The target is a protein from a gene transfer agent of Rhodobacterales bacteria. Its binding site is a stretch of beta sheet with exposed hydrophobic side chains, bordered by a helix, loops and several arginines.

Target sequence: MQKEFRALLKGSAAVSALASAIDWGLLPQSVALPAIALELIDNADGLTMQGPDGLWRGRVQVDCYAGTYGGAVALSEAVIDLLSGYRSGNWRLIMLVAQRSNTETRASDQPYRISVDFMTNWRKTNG

The starting design is a 91-residue helical minibinder: YPNYLPPGLARRSLQELLRNAQQRLREAEAQGEAGRVQAKSMRMAIAFLRRLLASGEPMEESVVDLLANYVLGPRKARRFMARVRAEAARQ

Here is the predicted structure of the unmutated complex.
């Protein structure tokens, strides 16, 4: 799921035109902005009356960093436009469920950050 | 697939969510600018629900659950999905 989620973002012309890096986990302090950091908050195989169903239900936090608030907003909007309501192939649905910013709590030397959370339904295939 | 709803139940569940989204859109539009964000969200849901219904694709219970939460909010979605799951168990 993680590789495929990152691939969706990397494959978007709108997102790739804005973000210099898109990676899971912590970004290097020297990373060129704007940049995207990804965090998997939860990911679980569903349980049915017939047992595990191979449909992974996840929550992914997408942190959109930029040197300006407007830059972070533009990046977050490109991400939302790509991902909310996405259904194709193994992606049975991706849906925006939360959005927040660090504007009121940031130190003056920290980049602006807008965090968007997506719920994911990913069909894992065997083999 | 073991995680799909029965087709008739899936279709009726999506139709009910569509009717709810349409009603919530009308309510949001009646609020003018105060309802603009909610109206945008419901237009997205309506377009997506119409696409799913037109396709006739098998529908995962989890997808219906996620859409119910988006359209109805968590409390009403819980009640909606309890009815859906109870109906599925009777089949």
């Amino acid at each position: 799921m993680q590789k495929e989620f990152r691939a969706l973002l990397k494959g978007s012309a709108a997102v790739s035109a804005l973000a210099s890096a898109i990676d899971w986990g912590l970004l290097p302090q020297s990373v060129a902005l704007p940049a995207i950091a990804l965090e998997l908050i939860d990911n679980a195989d569903g349980l049915t009356m017939q047992g595990p169903d191979g449909l992974w239900r996840g929550r992914v936090q997408v942190d959109c960093y930029a040197g300006t608030y407007g830059g972070a907003v533009a990046l977050s909007e490109a991400v939302i436009d790509l991902l909310s309501g996405y259904r194709s192939g193994n992606w049975r649905l991706i849906m925006l469920v939360a959005q927040r910013s660090n504007t009121e709590t940031r130190a003056s030397d920290q980049p602006y950050r807008i965090s968007v959370d997506f719920m994911t339904n990913w069909r894992k295939t065997n083999g | 697939y073991p995680n799909y709803l029965p087709p008739g139940l899936a279709r009726r569940s999506l139709q009910e969510l569509l009717r709810n989204a349409q009603q919530r859109l009308r309510e949001a539009e009646a609020q003018g600018e105060a309802g603009r964000v909610q109206a945008k969200s419901m237009r997205m849901a309506i377009a997506f629900l119409r696409r799913l219904l037109a396709s006739g694709e098998p529908m995962e219970e989890s997808v219906v659950d996620l859409l119910a939460n988006y359209v109805l909010g968590p409390r009403k979605a819980r009640r909606f999905m309890a009815r859906v799951r109870a109906e599925a168990a009777r089949q």

Every structure and binding effect described here is computed, not measured.

At the start, the binder's third helix lays V63, L66, L67 and Y70 across a patch formed by target L93, M95 and M119. F48 joins in from the second helix, while binder loop residues E57 and E60 pair with the target's arginines. Each round makes one or more swaps in the incumbent, the best design so far.

Round 1 tries P2Y, which is predicted to perform on a par with the starting design. The proline, in the binder's opening loop, has no lasting contact with the target, and tyrosine only grazes target D53. The aromatic ring apparently finds little to hold.

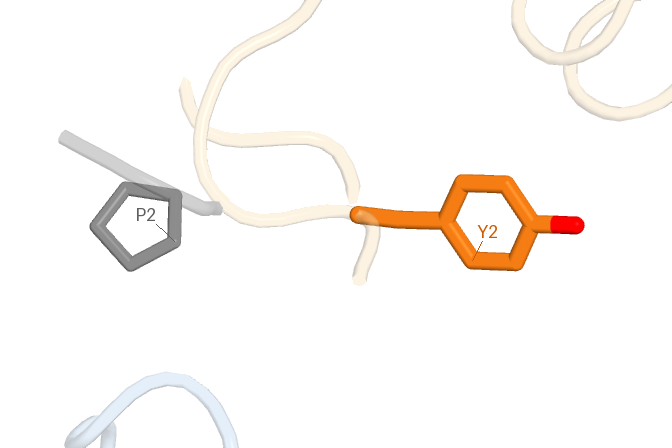
P2Y with the old binder overlaid on the new pose, the old side chain gray and the new one orange; target residues, blue in close-ups, are too distant to appear here. These views use one predicted model apiece and draw its polar contacts as dashes; the description keeps to bonds found in a majority of the models.

Round 2, L66M/A89R, is a probable wash in the predictions. Binder L66 rests against target L93 and M119, and the flexible methionine also reaches M95, T120 and N121. Position 89, in the binder's fourth helix, makes no stable contact either way. Touching more of the target need not mean a better fit.

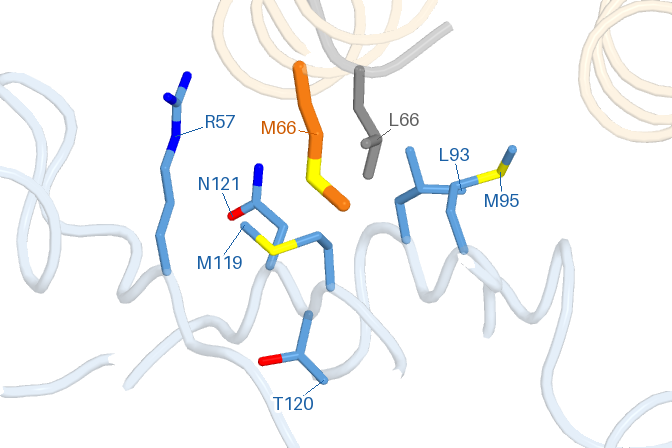
L66M with target R57, L93, M95, M119, T120 and N121.

With N3E in round 3, predicted binding stays put. The binder's loop asparagine leans on target D53 and hydrogen-bonds to it, whereas glutamate, negative like the aspartate, hardly meets it. That hydrogen bond seems to contribute little.

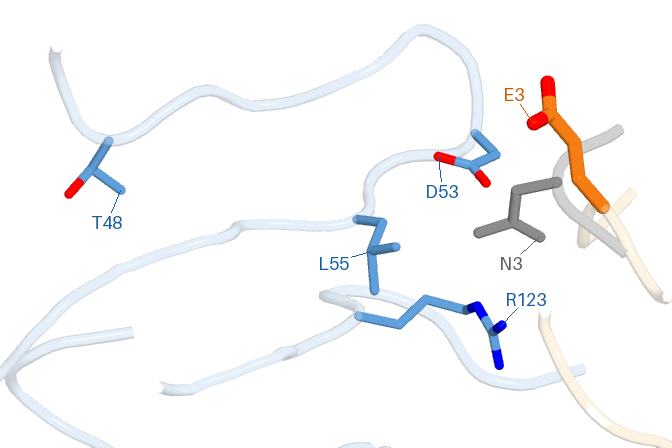
N3E with target T48, D53, L55 and R123.

After L52R in round 4, computed affinity is sharply reduced. Binder L52, in the second helix, only brushes target R87, and the variant has no reliable bound pose. A positive charge near R87 may be unwelcome, or the leucine may support the binder's own fold.

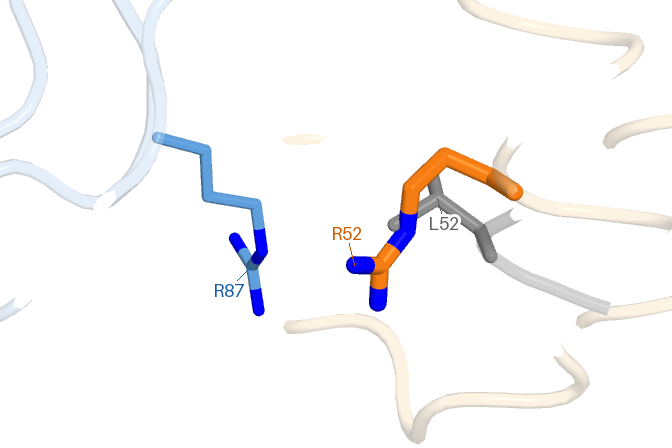
L52R with target R87.

Round 5 tries the opposite charge, L52D, and brings a loss in predicted affinity. The light touch on target R87 again gives way to an uncertain pose. Since both charges do harm, a need for leucine's hydrophobic bulk is a likelier explanation than repulsion alone, though the contacts cannot settle it.

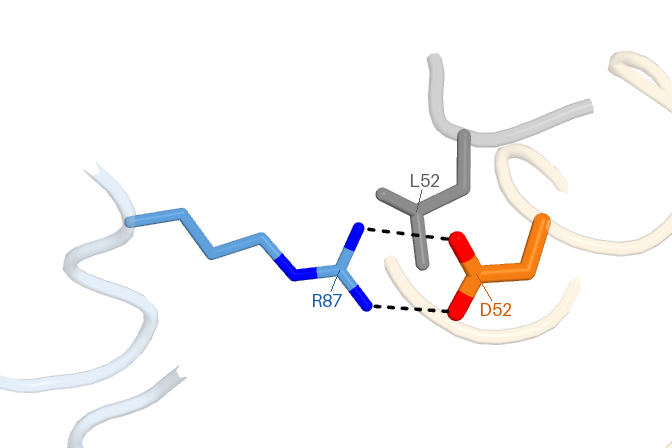
L52D with target R87.

In round 6, the M44H form is predicted to perform better than the incumbent. Methionine, on the binder's second helix, scarcely reaches target S84. Histidine sits against that residue and hydrogen-bonds to its backbone, so a polar ring plausibly suits this exposed loop. M44H is carried forward.

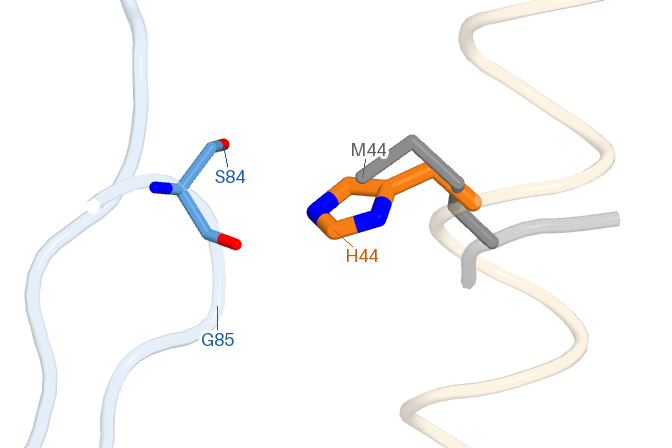
M44H with target S84 and G85.

Round 7, E60I, is computed to be a severe impairment. In the incumbent, binder E60 forms salt bridges with target R87, R92 and R123 and lies against L55 and R92. Isoleucine has no charge to offer those arginines, and the variant cannot be placed with confidence.

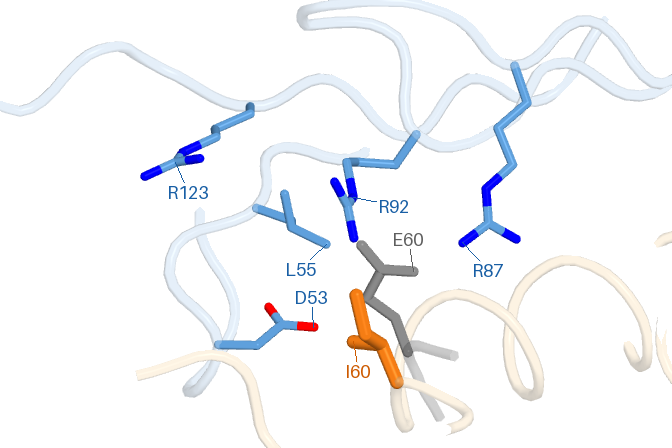
E60I with target D53, L55, R87, R92 and R123.

With E60Y in round 8, modelled binding goes far down. Tyrosine can stack against arginine in principle, but here no dependable pose emerges. Its ring and hydroxyl seem a poor substitute for the glutamate's salt bridges.

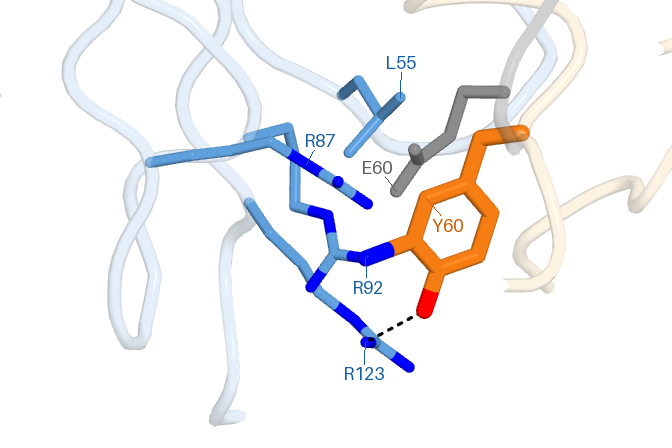
E60Y with target L55, R87, R92 and R123.

After E60G in round 9, expected affinity is greatly reduced. Glycine removes the side chain that paired with the target's arginines, and the pose is again unresolved. Crowding by a bulky replacement therefore looks insufficient to explain the losses at this position.

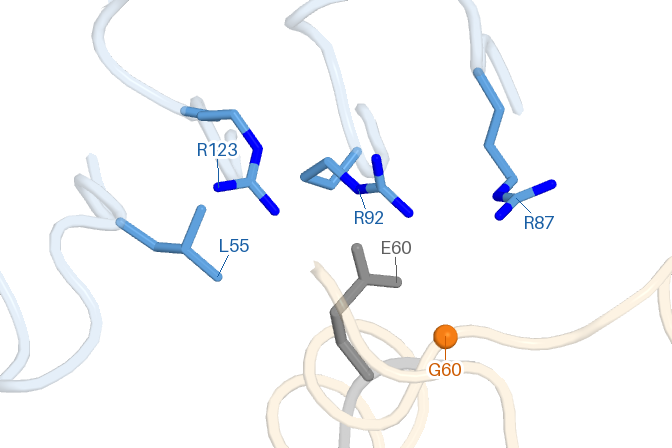
E60G with target L55, R87, R92 and R123.

Round 10's variant, E60W/V63Q, shows a large loss in predicted affinity. It removes the glutamate's charge and puts a polar group where binder V63 nestled against target R92 and L93, leaving no trustworthy pose. Losing E60 could account for this alone, so the effect of V63Q is unknown.

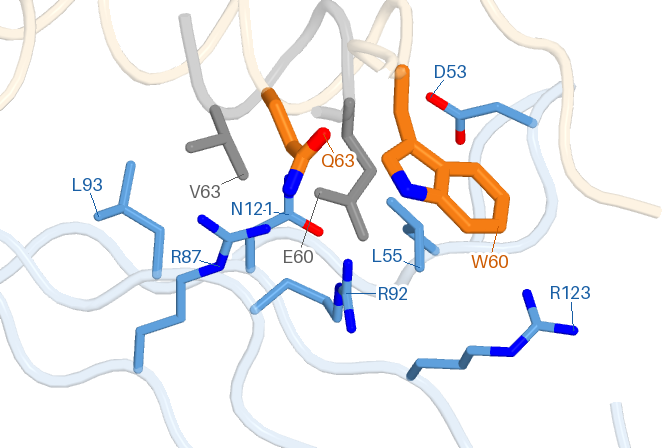
E60W/V63Q with target residues including R87, R92, L93 and R123.

In round 11, the E60R form is predicted to perform far worse than the incumbent. The swap would put a positive charge among the target's arginines, and no convincing pose results. Every replacement tried here lacks the negative charge, which is probably what this position needs.

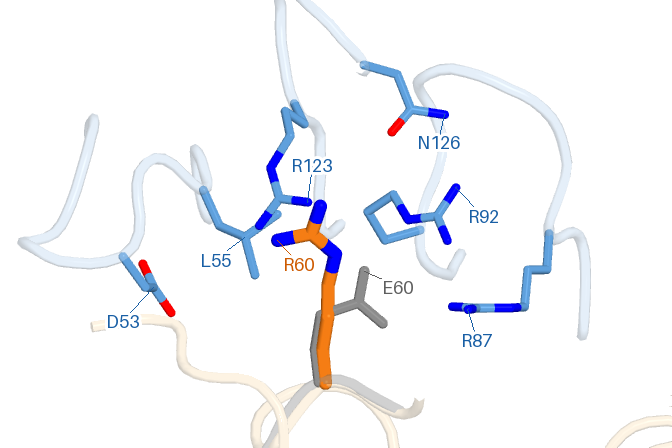
E60R overlaid on the earlier design's pose, with target residues including R87, R92 and R123.

Round 12, Y1G/F48T, is a predicted improvement. Binder position 1 only skims the target before and after. Binder F48 lay against target G85, R87 and L93, and the smaller threonine keeps just G85. Elsewhere, binder R51 gains a hydrogen bond to the backbone of target G85 and binder L67 meets target M95, although E60 loses its bridge to target R123. Removing the ring may let the helices settle differently, but neither swap is tested alone. Both are carried forward.

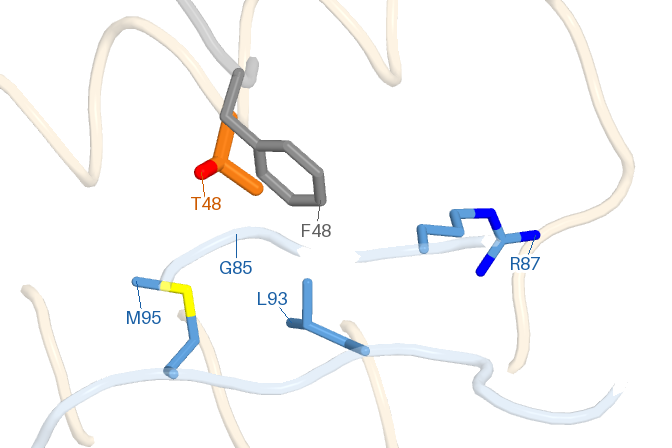
F48T with target G85, R87, L93 and M95.

With Y70V in round 13, predicted binding goes up substantially. Tyrosine, on the binder's third helix, touched target M95 and L96; valine touches M95 and V97. On the binder's second helix, V37 now reaches target Q99, and K40 forms a salt bridge with target E77 while resting on L96. Some packing against target R87 and R92 is lost. Compact, hydrophobic valine may fit the sheet more closely and let the neighboring helix engage. Y70V joins the incumbent.

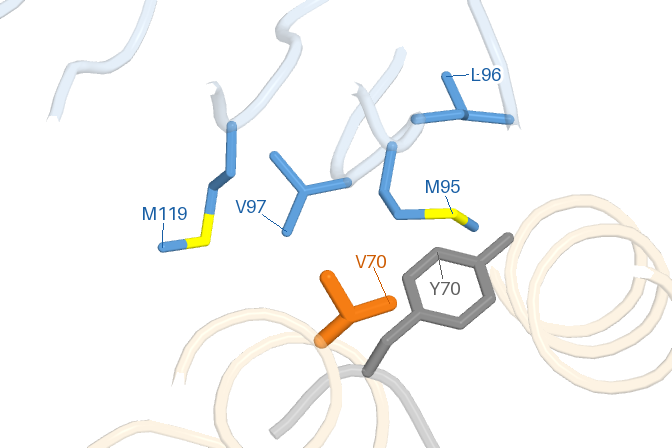
Y70V with target M95, L96, V97 and M119.

After G1S in round 14, computed affinity is essentially unchanged. Glycine grazes target D53, and serine adds only a faint touch on R123, while binder D65 loses its salt bridge to target R57. The chain's tip seems to matter little, and G1 stays.

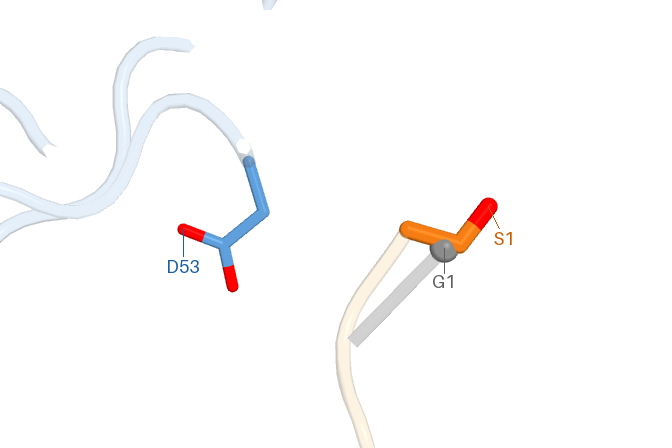
G1S with target D53.

Round 15's variant, T48G/R51K, shows no real change in predicted affinity. In the incumbent, binder T48 now rests on target L93 and M95, and R51 bonds to the backbone of target G85. Neither replacement holds a contact, though binder H44 picks up target L96. The lost contacts may be dispensable or compensated, and the incumbent stands.

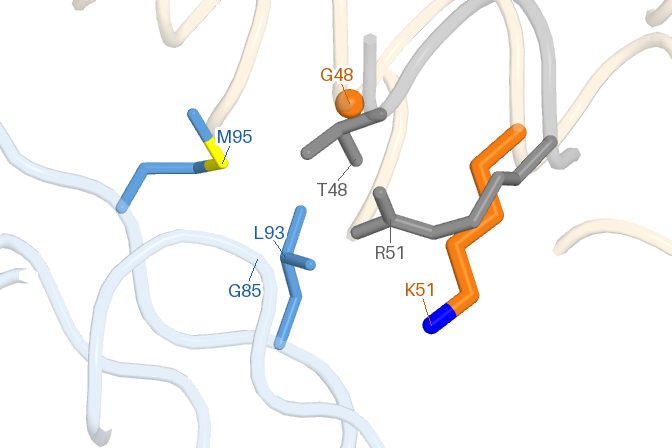
T48G/R51K with target G85, L93 and M95.

In round 16, the V63S form is predicted to perform about as well as the incumbent. Valine's packing against target R92 and L93 gives way to a hydrogen bond from serine to R87. Among other shifts, binder Y4 gains a hydrogen bond to target R92, while binder H44, E60 and S62 lose their polar links to target S84, R87 and N121, respectively. Gains and losses appear to cancel, and V63 stays.

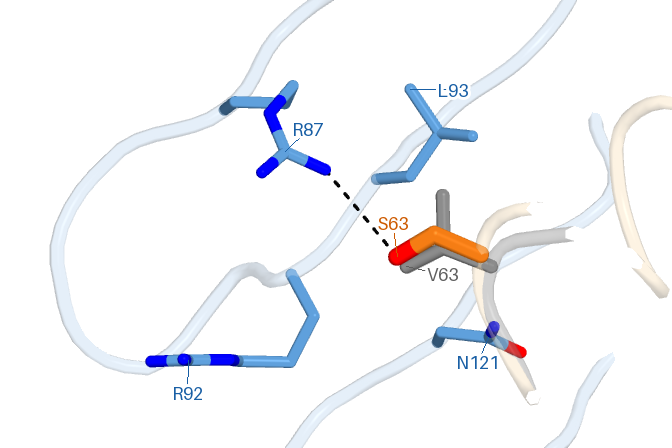
V63S with target R87, R92, L93 and N121.

Round 17, S41E, is a likely wash for modelled binding. Serine, on the binder's second helix, hydrogen-bonds to the backbone of target L96, whereas the longer glutamate lies along L96 and V97. Binder R78 also gains a salt bridge to target D45, and binder R85 no longer sits near the like-charged target R57. These changes may only repay the lost bond, and the swap is not kept.

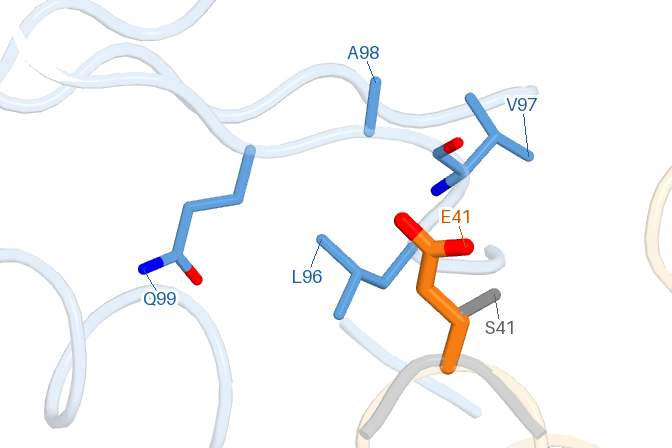
S41E with target L96, V97, A98 and Q99.

With R51P/L66F in round 18, predicted binding falls steeply. Proline gives up the bond to target G85, and phenylalanine keeps target L93, M95 and M119 but loses T120 and N121. Binder S62 and L67 also lose contacts, though E60 regains target R123. Proline may disrupt the second helix, or the rigid ring may fit poorly on the sheet; the blame cannot be divided between them.

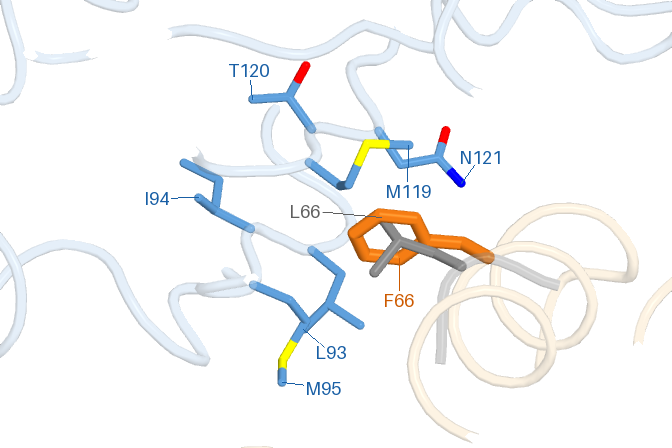
L66F with target L93, I94, M95, M119, T120 and N121.

The best design overall is the one from round 13. It carries Y1G/M44H/F48T/Y70V and is predicted to bind far better than the start.

Final sequence: GPNYLPPGLARRSLQELLRNAQQRLREAEAQGEAGRVQAKSMRHAIATLRRLLASGEPMEESVVDLLANVVLGPRKARRFMARVRAEAARQ

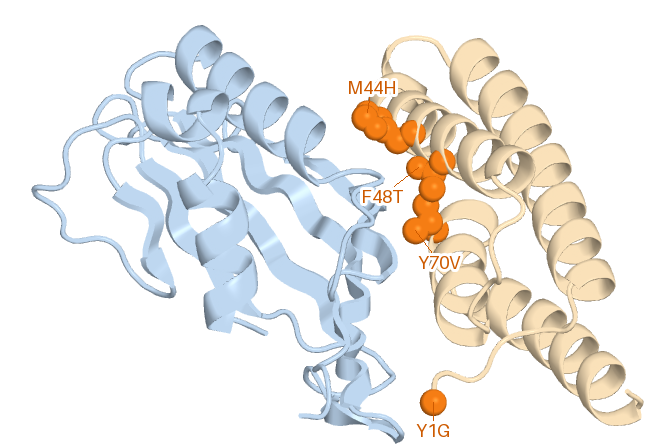
The final complex, with the target pale blue, the binder pale orange and side chains that differ from the start as orange spheres.

Against this target, the predictions favor a hydrophobic center with well-matched polar edges. Binder L66, L67 and V70 cover the sheet around target L93, M95, V97 and M119. Position 70 does much better with compact valine than with tyrosine, while 66 appears to accept methionine and nearby 63 tolerates serine.

At one edge, the predictions strongly favor glutamate at binder position 60, facing target R87 and R92. At the other, they favor histidine at 44, hydrogen-bonding to target S84, and the best design also pairs binder K40 with target E77. A small residue suffices at binder position 48, and single swaps at the start of the chain make little difference. The things to avoid are a neutral or positive residue at 60, a charge in place of L52, and proline at 51 combined with phenylalanine at 66.